# Mutations in a minibinder against a bacterial DUF4426 protein

The target is a bacterial protein containing a DUF4426 domain, and the sequence used here may cover only part of it.

Target sequence: MNTSRILCFLFLCMYSKVTPAAQYLDHGEHRIHYTTFSSMIIPPDVAKAHNIVRSEQRVILNLSVLKLDQSIPVLISGHVTNLLNQRFKLTFNEVVESDALYYLAHHQALEHDTLRYDILVKLTTDEAVPIKFLRRYD

The binder is a 65-residue helical miniprotein with this starting sequence: QPNEGFWKFGMLYGQIKDEGEEDNPELIKEALDAVKYLIENSDNPEFVEYMEKFKRELEEILAAQ

Folding the sequences together gives this model.
Amino acid sequence: MNTSRILCFLFLCMYSKVTPAAQYLDHGEHRIHYTTFSSMIIPPDVAKAHNIVRSEQRVILNLSVLKLDQSIPVLISGHVTNLLNQRFKLTFNEVVESDALYYLAHHQALEHDTLRYDILVKLTTDEAVPIKFLRRYD
Amino acid sequence: QPNEGFWKFGMLYGQIKDEGEEDNPELIKEALDAVKYLIENSDNPEFVEYMEKFKRELEEILAAQ
Repeated sequence: MNTSRILCFLFLCMYSKVTPAAQYLDHGEHRIHYTTFSSMIIPPDVAKAHNIVRSEQRVILNLSVLKLDQSIPVLISGHVTNLLNQRFKLTFNEVVESDALYYLAHHQALEHDTLRYDILVKLTTDEAVPIKFLRRYD
Repeated sequence: QPNEGFWKFGMLYGQIKDEGEEDNPELIKEALDAVKYLIENSDNPEFVEYMEKFKRELEEILAAQ
């Protein structure tokens, strides 16, 4: 009885430690990578070149779209919504790195907020992919 | 371009630190490869010094696995 319960508990702990986090979304032949990171990781000279203000409260949203492992240009729009249901538009700027295209937006995230991201990636005139996720800022 | 590849590194680093993938050694190794590339291909010593700090942090995280 105790041995069986211990084995079940350890098995559940192993599974909860390997909980997959979405690093990309697949849609047909397309793979959409999206992530956020603190503006403070950007070296000052890079931030200046892209007109990004580095601050503890400023977050970068970075997207990259691949078709058959090749970076492609897309149209991106979106909003973030805070806990007070205030909605803020995201403005995406395209950045070219060798064979890759990145789409950067930045926004403020206050302490103890939770932001809901609503992003639309237009792959073609007739094909658009919604991306929705949450980010907690504690 | 100067600092070519920073945004690739930034995406990987954000996945590790801000999306909770610090227990994913394959992702950490990929980020290490990206930051090493930046260090090896930059002639800007201030940029290199900045990237070396991230490289050391990622090495410590990987060693703690």

The site combines a strand surface, including target T35, F37, E97 and Y102, with a largely hydrophobic stretch of helix and loop from M40 to H50. The binder's N-terminal loop and first helix meet the strands, while its first and third helices share the hydrophobic stretch.

All structures and outcomes here are computed, and none comes from an experiment. Each trial is compared with the reference, meaning the best design up to that point. Mutations are always in the binder.

## Trial 1: G14V

If the binder takes on G14V, its engagement with the target will likely be severely impaired. Binder G14, in the first helix, only grazes target T35, T36 and F37, and the valine variant has no reliably predicted pose. A plausible reading is that a β-branched side chain is too bulky where the helix lies close to the strand. The starting design remains the reference.

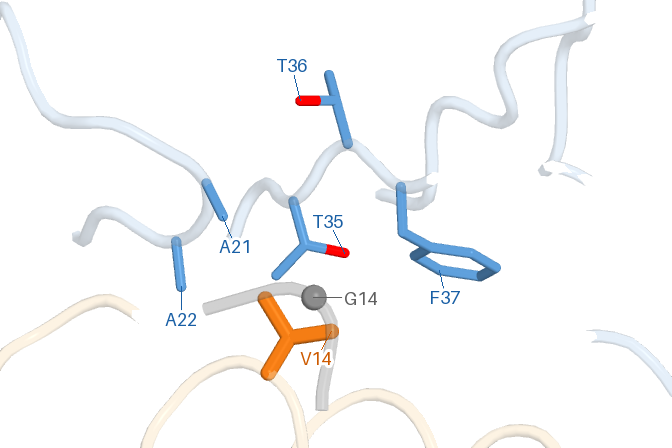
G14V near target T35, T36 and F37, with the old side chain in gray, the new one in orange and target residues in blue. In every panel, a dashed line is a polar contact in that particular model; a bond that most other predictions lack is treated as absent in the text.

## Trial 2: K8M

The predicted grip of the K8M variant neither tightens nor loosens. Binder K8, in the first helix, hydrogen-bonds to target E97 through its backbone, and methionine does the same. Binder M11 also gains contact with target Y34. The positive charge at position 8 appears dispensable, and the mutation is not kept.

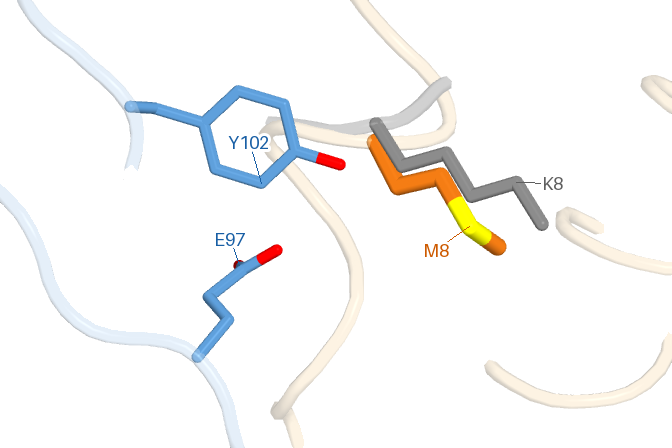
K8M beside target E97 and Y102.

## Trial 3: M11F

Introduced into the binder, M11F leaves predicted affinity about the same. Methionine reaches from the first helix to target H33, T35, N62, L63, S64 and Y102. The more rigid phenylalanine loses L63 and S64 but keeps the rest. Elsewhere, binder F6 and Y50 pick up target I41, and binder D18 meets target T36. These gains and losses may cancel, and M11 stays.

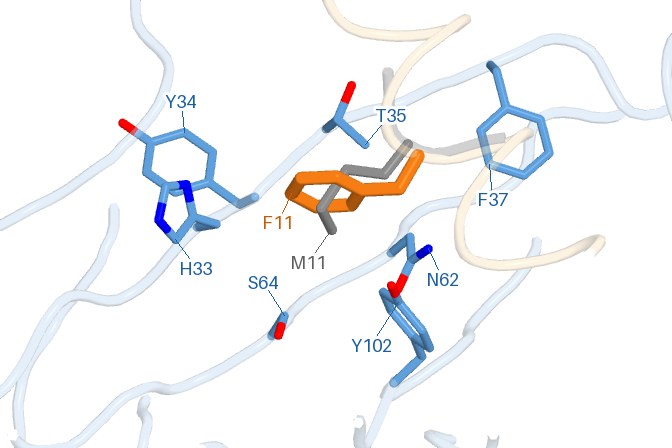
M11F among target H33, T35, N62, S64 and Y102.

## Trial 4: G14S/Y50F

In this binder, G14S/Y50F boosts predicted binding. Where glycine barely reached the strand, binder S14 rests against target T35 and F37 and hydrogen-bonds to the backbone of T36. Serine is smaller than valine and offers a hydroxyl, which may explain why it fits.

In the third helix, binder Y50 lies on target I42, P43 and P44 and hydrogen-bonds to R54 and the M40 backbone. Phenylalanine gives up those bonds, keeps the packing and adds target I41, while binder M51 loses target P43. Neither mutation is tested alone, so the credit belongs to the pair, and both enter the reference.

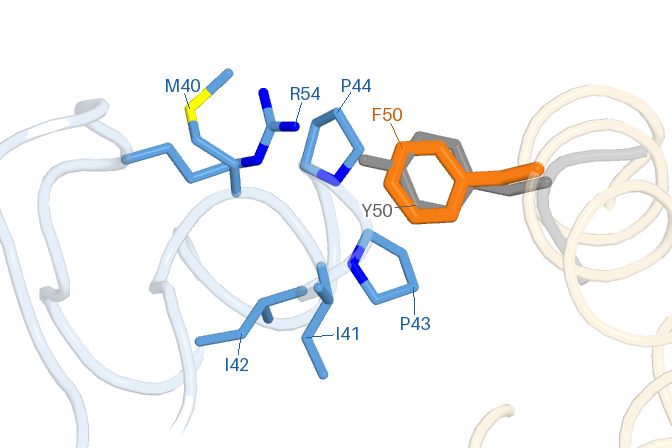
Y50F beside target M40, I41, I42, P43, P44 and R54.

## Trial 5: K8E

Against the reference, the K8E variant is predicted to bind far worse. Binder K8 now lies against target Y102 as well as bonding to E97 through its backbone, whereas the glutamate variant yields no dependable pose. Since neutral methionine is tolerated, the likely problem is a new negative charge near the acidic target residues E97 and D99. K8 stays.

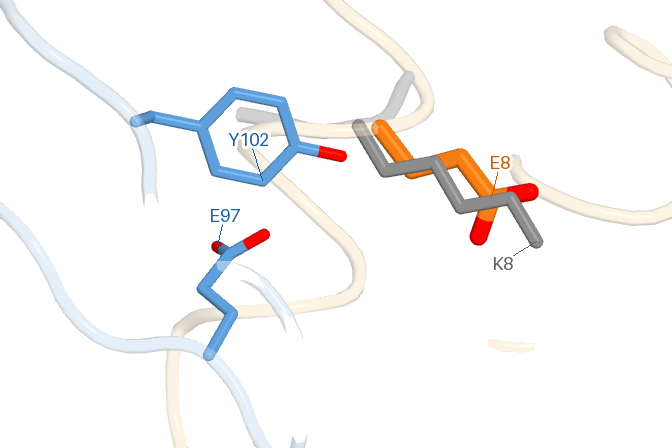
K8E near target E97 and Y102, with the variant laid onto the earlier design's pose.

## Trial 6: K8R

With K8R, the binder's engagement with the target will likely be preserved. Arginine keeps both the backbone bond to target E97 and the packing on Y102, and binder E19 gains a hydrogen bond to target Q23. Position 8 thus seems to accept a long side chain that is positive or neutral. The reference is unchanged.

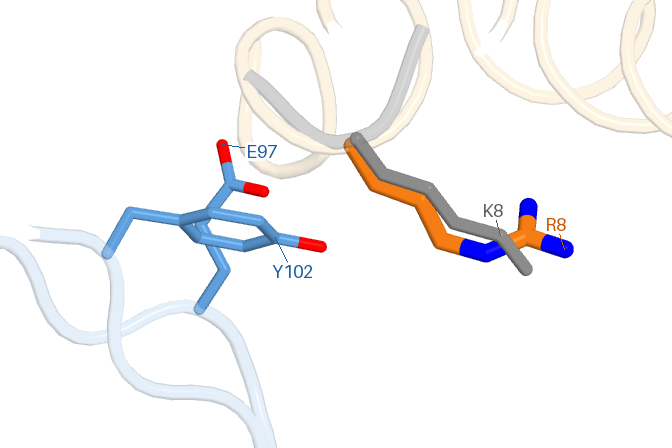
K8R beside target E97 and Y102.

## Trial 7: F50L

The modelled grip of the F50L variant loosens sharply. Binder F50 spans target I41, I42, P43 and P44, but leucine reaches only P43. Tyrosine and phenylalanine both cover this stretch, which suggests that it needs a broad, flat ring and that hydrophobicity alone is not enough. F50 is retained.

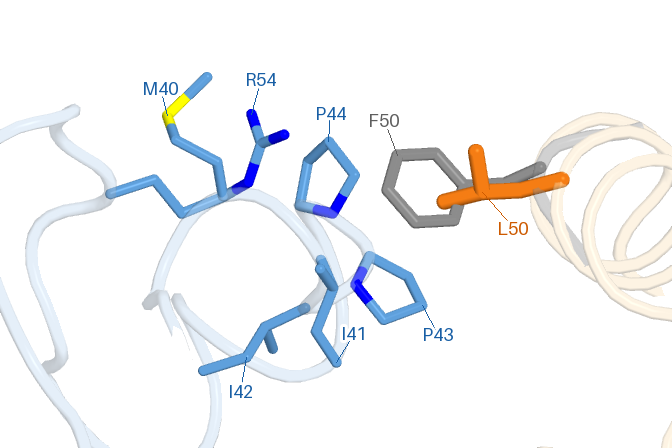
F50L against target I41, I42, P43 and P44.

## Trial 8: E4D

E4D gives an improved predicted affinity. In the N-terminal loop, both residues touch target E97 and hydrogen-bond to S98, including its backbone. The shorter aspartate loses packing on S98 and brings its charge close to that of E97, which would normally be unfavorable. Binder F47 gains target D45, and binder M11 loses target T35. These contacts do not explain the gain, but D4 joins the reference.

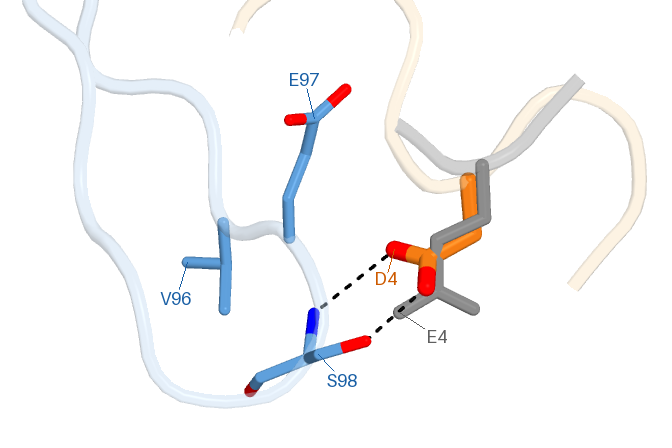
E4D beside target V96, E97 and S98.

## Trial 9: D33E

In this binder, D33E does not appreciably alter predicted binding. Position 33 is in the second helix, and neither residue makes lasting contact with the target. Lengthening an acidic side chain away from the interface would be expected to do little, and the mutation is dropped.

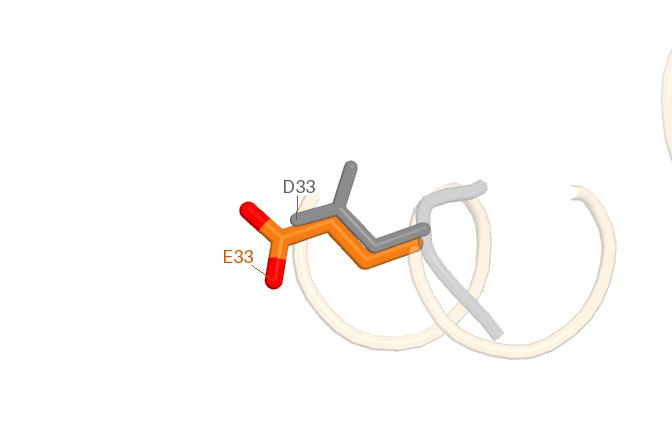
D33E, with no target residue close enough to be drawn.

## Trial 10: E21Q/F54Q

The E21Q/F54Q variant is predicted to bind far worse than the reference. Binder E21, in a loop, has no steady target contact, and glutamine there only brushes target A21. In the third helix, binder F54 packs against target I41, and glutamine replaces that packing with a hydrogen bond to the I41 backbone. Binder M11 and S14 also gain packing and a hydrogen bond, respectively, with target T35.

The loss of hydrophobic cover over I41 is the likelier cause, although this trial cannot separate the mutations. Neither is kept.

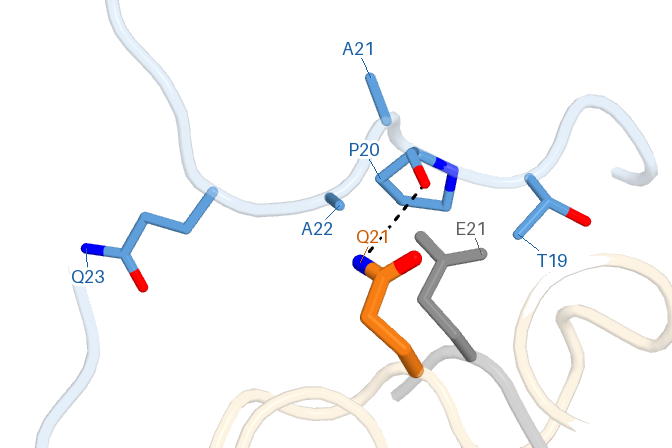
E21Q near target P20, A21 and Q23.

## Trial 11: P25V

If the binder takes on P25V, its engagement will likely stay as it is. Neither proline nor valine at this position in the second helix holds a contact with the target. Removing proline frees the backbone, but any effect on the fold does not show in the outcome. P25 stays.

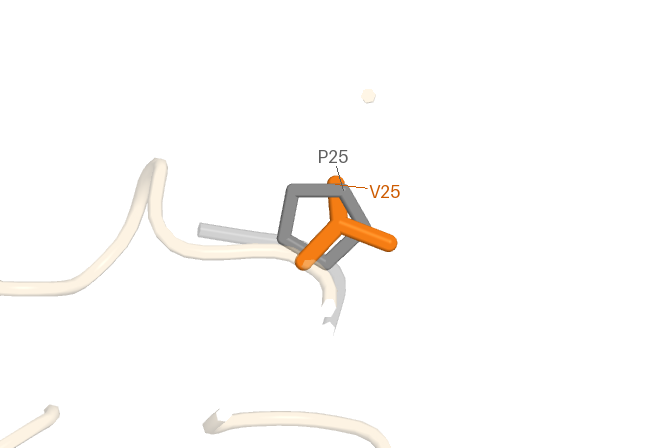
P25V, with no target residue within drawing range.

## Trial 12: G10A

The predicted grip of the G10A variant tightens. Binder G10, in the first helix, hardly reaches target F37, while alanine packs against its ring. The methyl group probably fills a small gap, and alanine also favors a helix more than glycine does. Although binder F47 loses its contact with target D45, this variant becomes the reference.

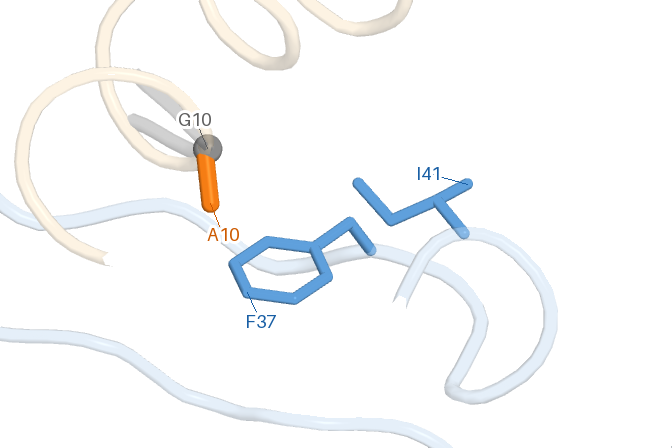
G10A beside target F37 and I41.

## Trial 13: E21Q

Introduced alone, E21Q conserves the predicted affinity. Binder E21 now skims target P20, A21 and Q23, and glutamine makes no persistent contact. This points to F54Q as the damaging mutation in trial 10, though the reference has since gained G10A. E21 is retained.

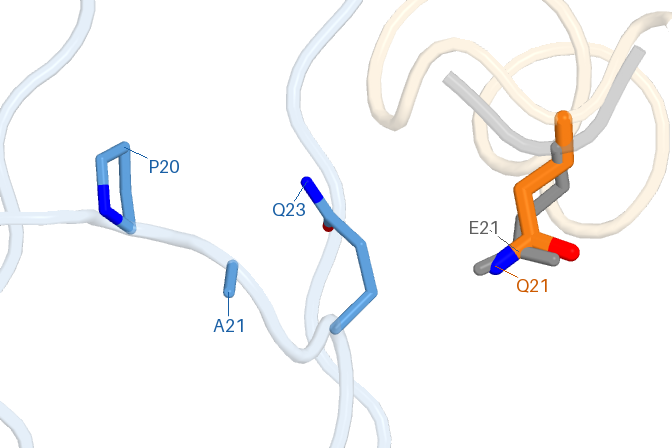
E21Q near target P20, A21 and Q23.

## Trial 14: E19S

In this binder, E19S makes little difference to predicted binding. Binder E19, in the loop after the first helix, touches target Q23 and forms a salt bridge with R135. Serine loses both and meets target A21 instead. The salt bridge seems to add little, as is common for charge pairs at the edge of an interface. The reference stands.

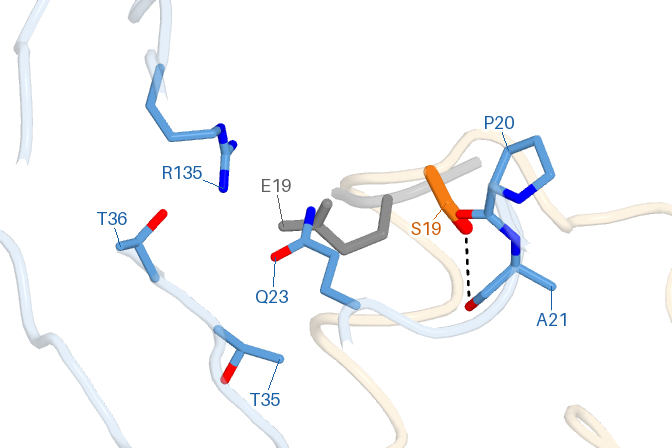
E19S near target A21, Q23 and R135.

## Trial 15: A10F/E21R

Compared with the reference, the A10F/E21R variant is predicted to bind worse. Binder F10 extends alanine's contact with target F37 to I41 and I42, and binder R21 trades glancing contacts with target P20, A21 and Q23 for packing on Y24. Binder Q15, F47 and M51 gain contacts with target H33, D45 and P43, respectively.

However, binder S14 loses both target F37 and its bond to the T36 backbone, and binder M11 loses target S64. The large ring may push the first helix off the strands, but a role for arginine cannot be excluded. Both mutations are discarded.

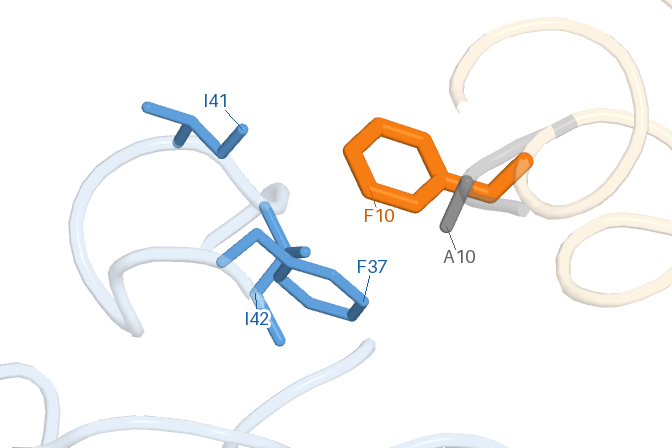
A10F against target F37, I41 and I42.

## Trial 16: F47L

With F47L, the binder's engagement will likely be impaired. Binder F47, in the third helix, covers target P43 and V46, and leucine keeps only P43. Binder E46 also comes close to the like-charged target D45, and binder K8 loses a salt bridge with target D99. As at position 50, leucine appears too small to replace the ring, so F47 stays.

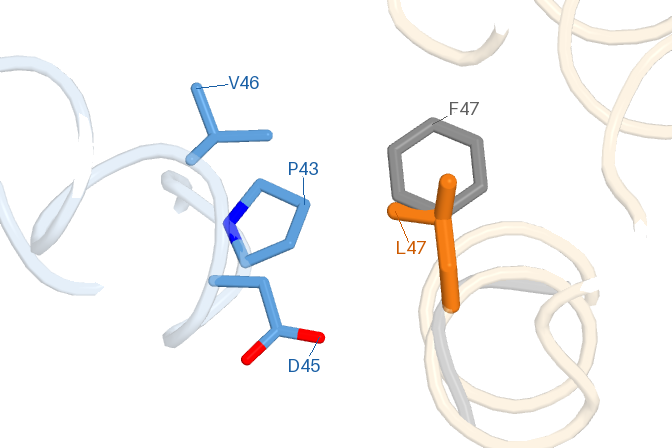
F47L beside target P43, D45 and V46.

## Trial 17: F6Y

The modelled grip of the F6Y variant is essentially unchanged. In the first helix, tyrosine keeps phenylalanine's packing on target I42, P43 and V46 and its backbone bond to E97, and adds a hydrogen bond to the I41 backbone. Binder M51 regains target P43, while binder K8 loses its salt bridge with target D99. The new bond may only repay the cost of taking the hydroxyl out of water. F6 is retained.

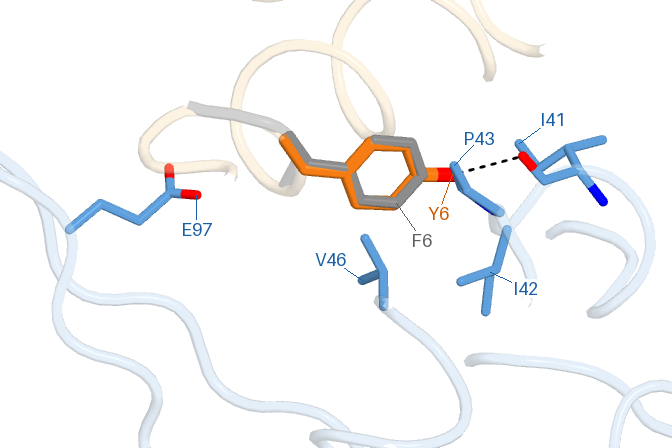
F6Y among target I41, I42, P43, V46 and E97.

## The resulting design

The best design is the reference from trial 12, which carries E4D/G10A/G14S/Y50F. It is predicted to bind far better than the starting design, and its interface is modelled with confidence.

Final sequence: QPNDGFWKFAMLYSQIKDEGEEDNPELIKEALDAVKYLIENSDNPEFVEFMEKFKRELEEILAAQ

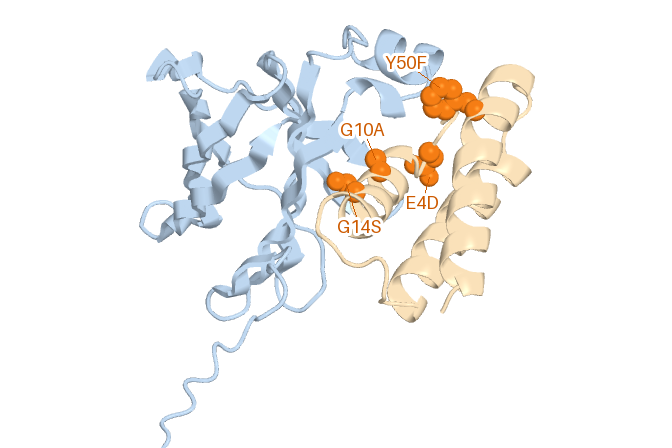
The whole final complex, with the target in pale blue, the binder in pale orange and the side chains that differ from the start as orange spheres.

## What this target wants from a binder

The predictions favor aromatic cover over the target stretch from I41 to V46. Binder F47 and F50 both fare better than leucine, F54 probably needs to stay hydrophobic, and position 6 accepts phenylalanine or tyrosine. Binder W7 sits centrally against target F37, I42, V46, H50, V95, Y102 and L104, though its importance is inferred from contacts alone.

Where the first helix meets target T35, T36 and F37, the predictions favor small side chains: alanine at binder position 10 and serine at 14, the latter tested only with Y50F. Valine at 14 is best avoided, and probably phenylalanine at 10. Position 11 takes methionine or phenylalanine.

Binder residues 5 to 8 hold target E97 through backbone hydrogen bonds. Position 8 tolerates lysine, arginine or methionine, but glutamate is strongly disfavored. That warning is local, since aspartate is favored over glutamate at position 4, beside target S98. The single mutations tried at binder positions 19, 21, 25 and 33 leave predicted binding about the same.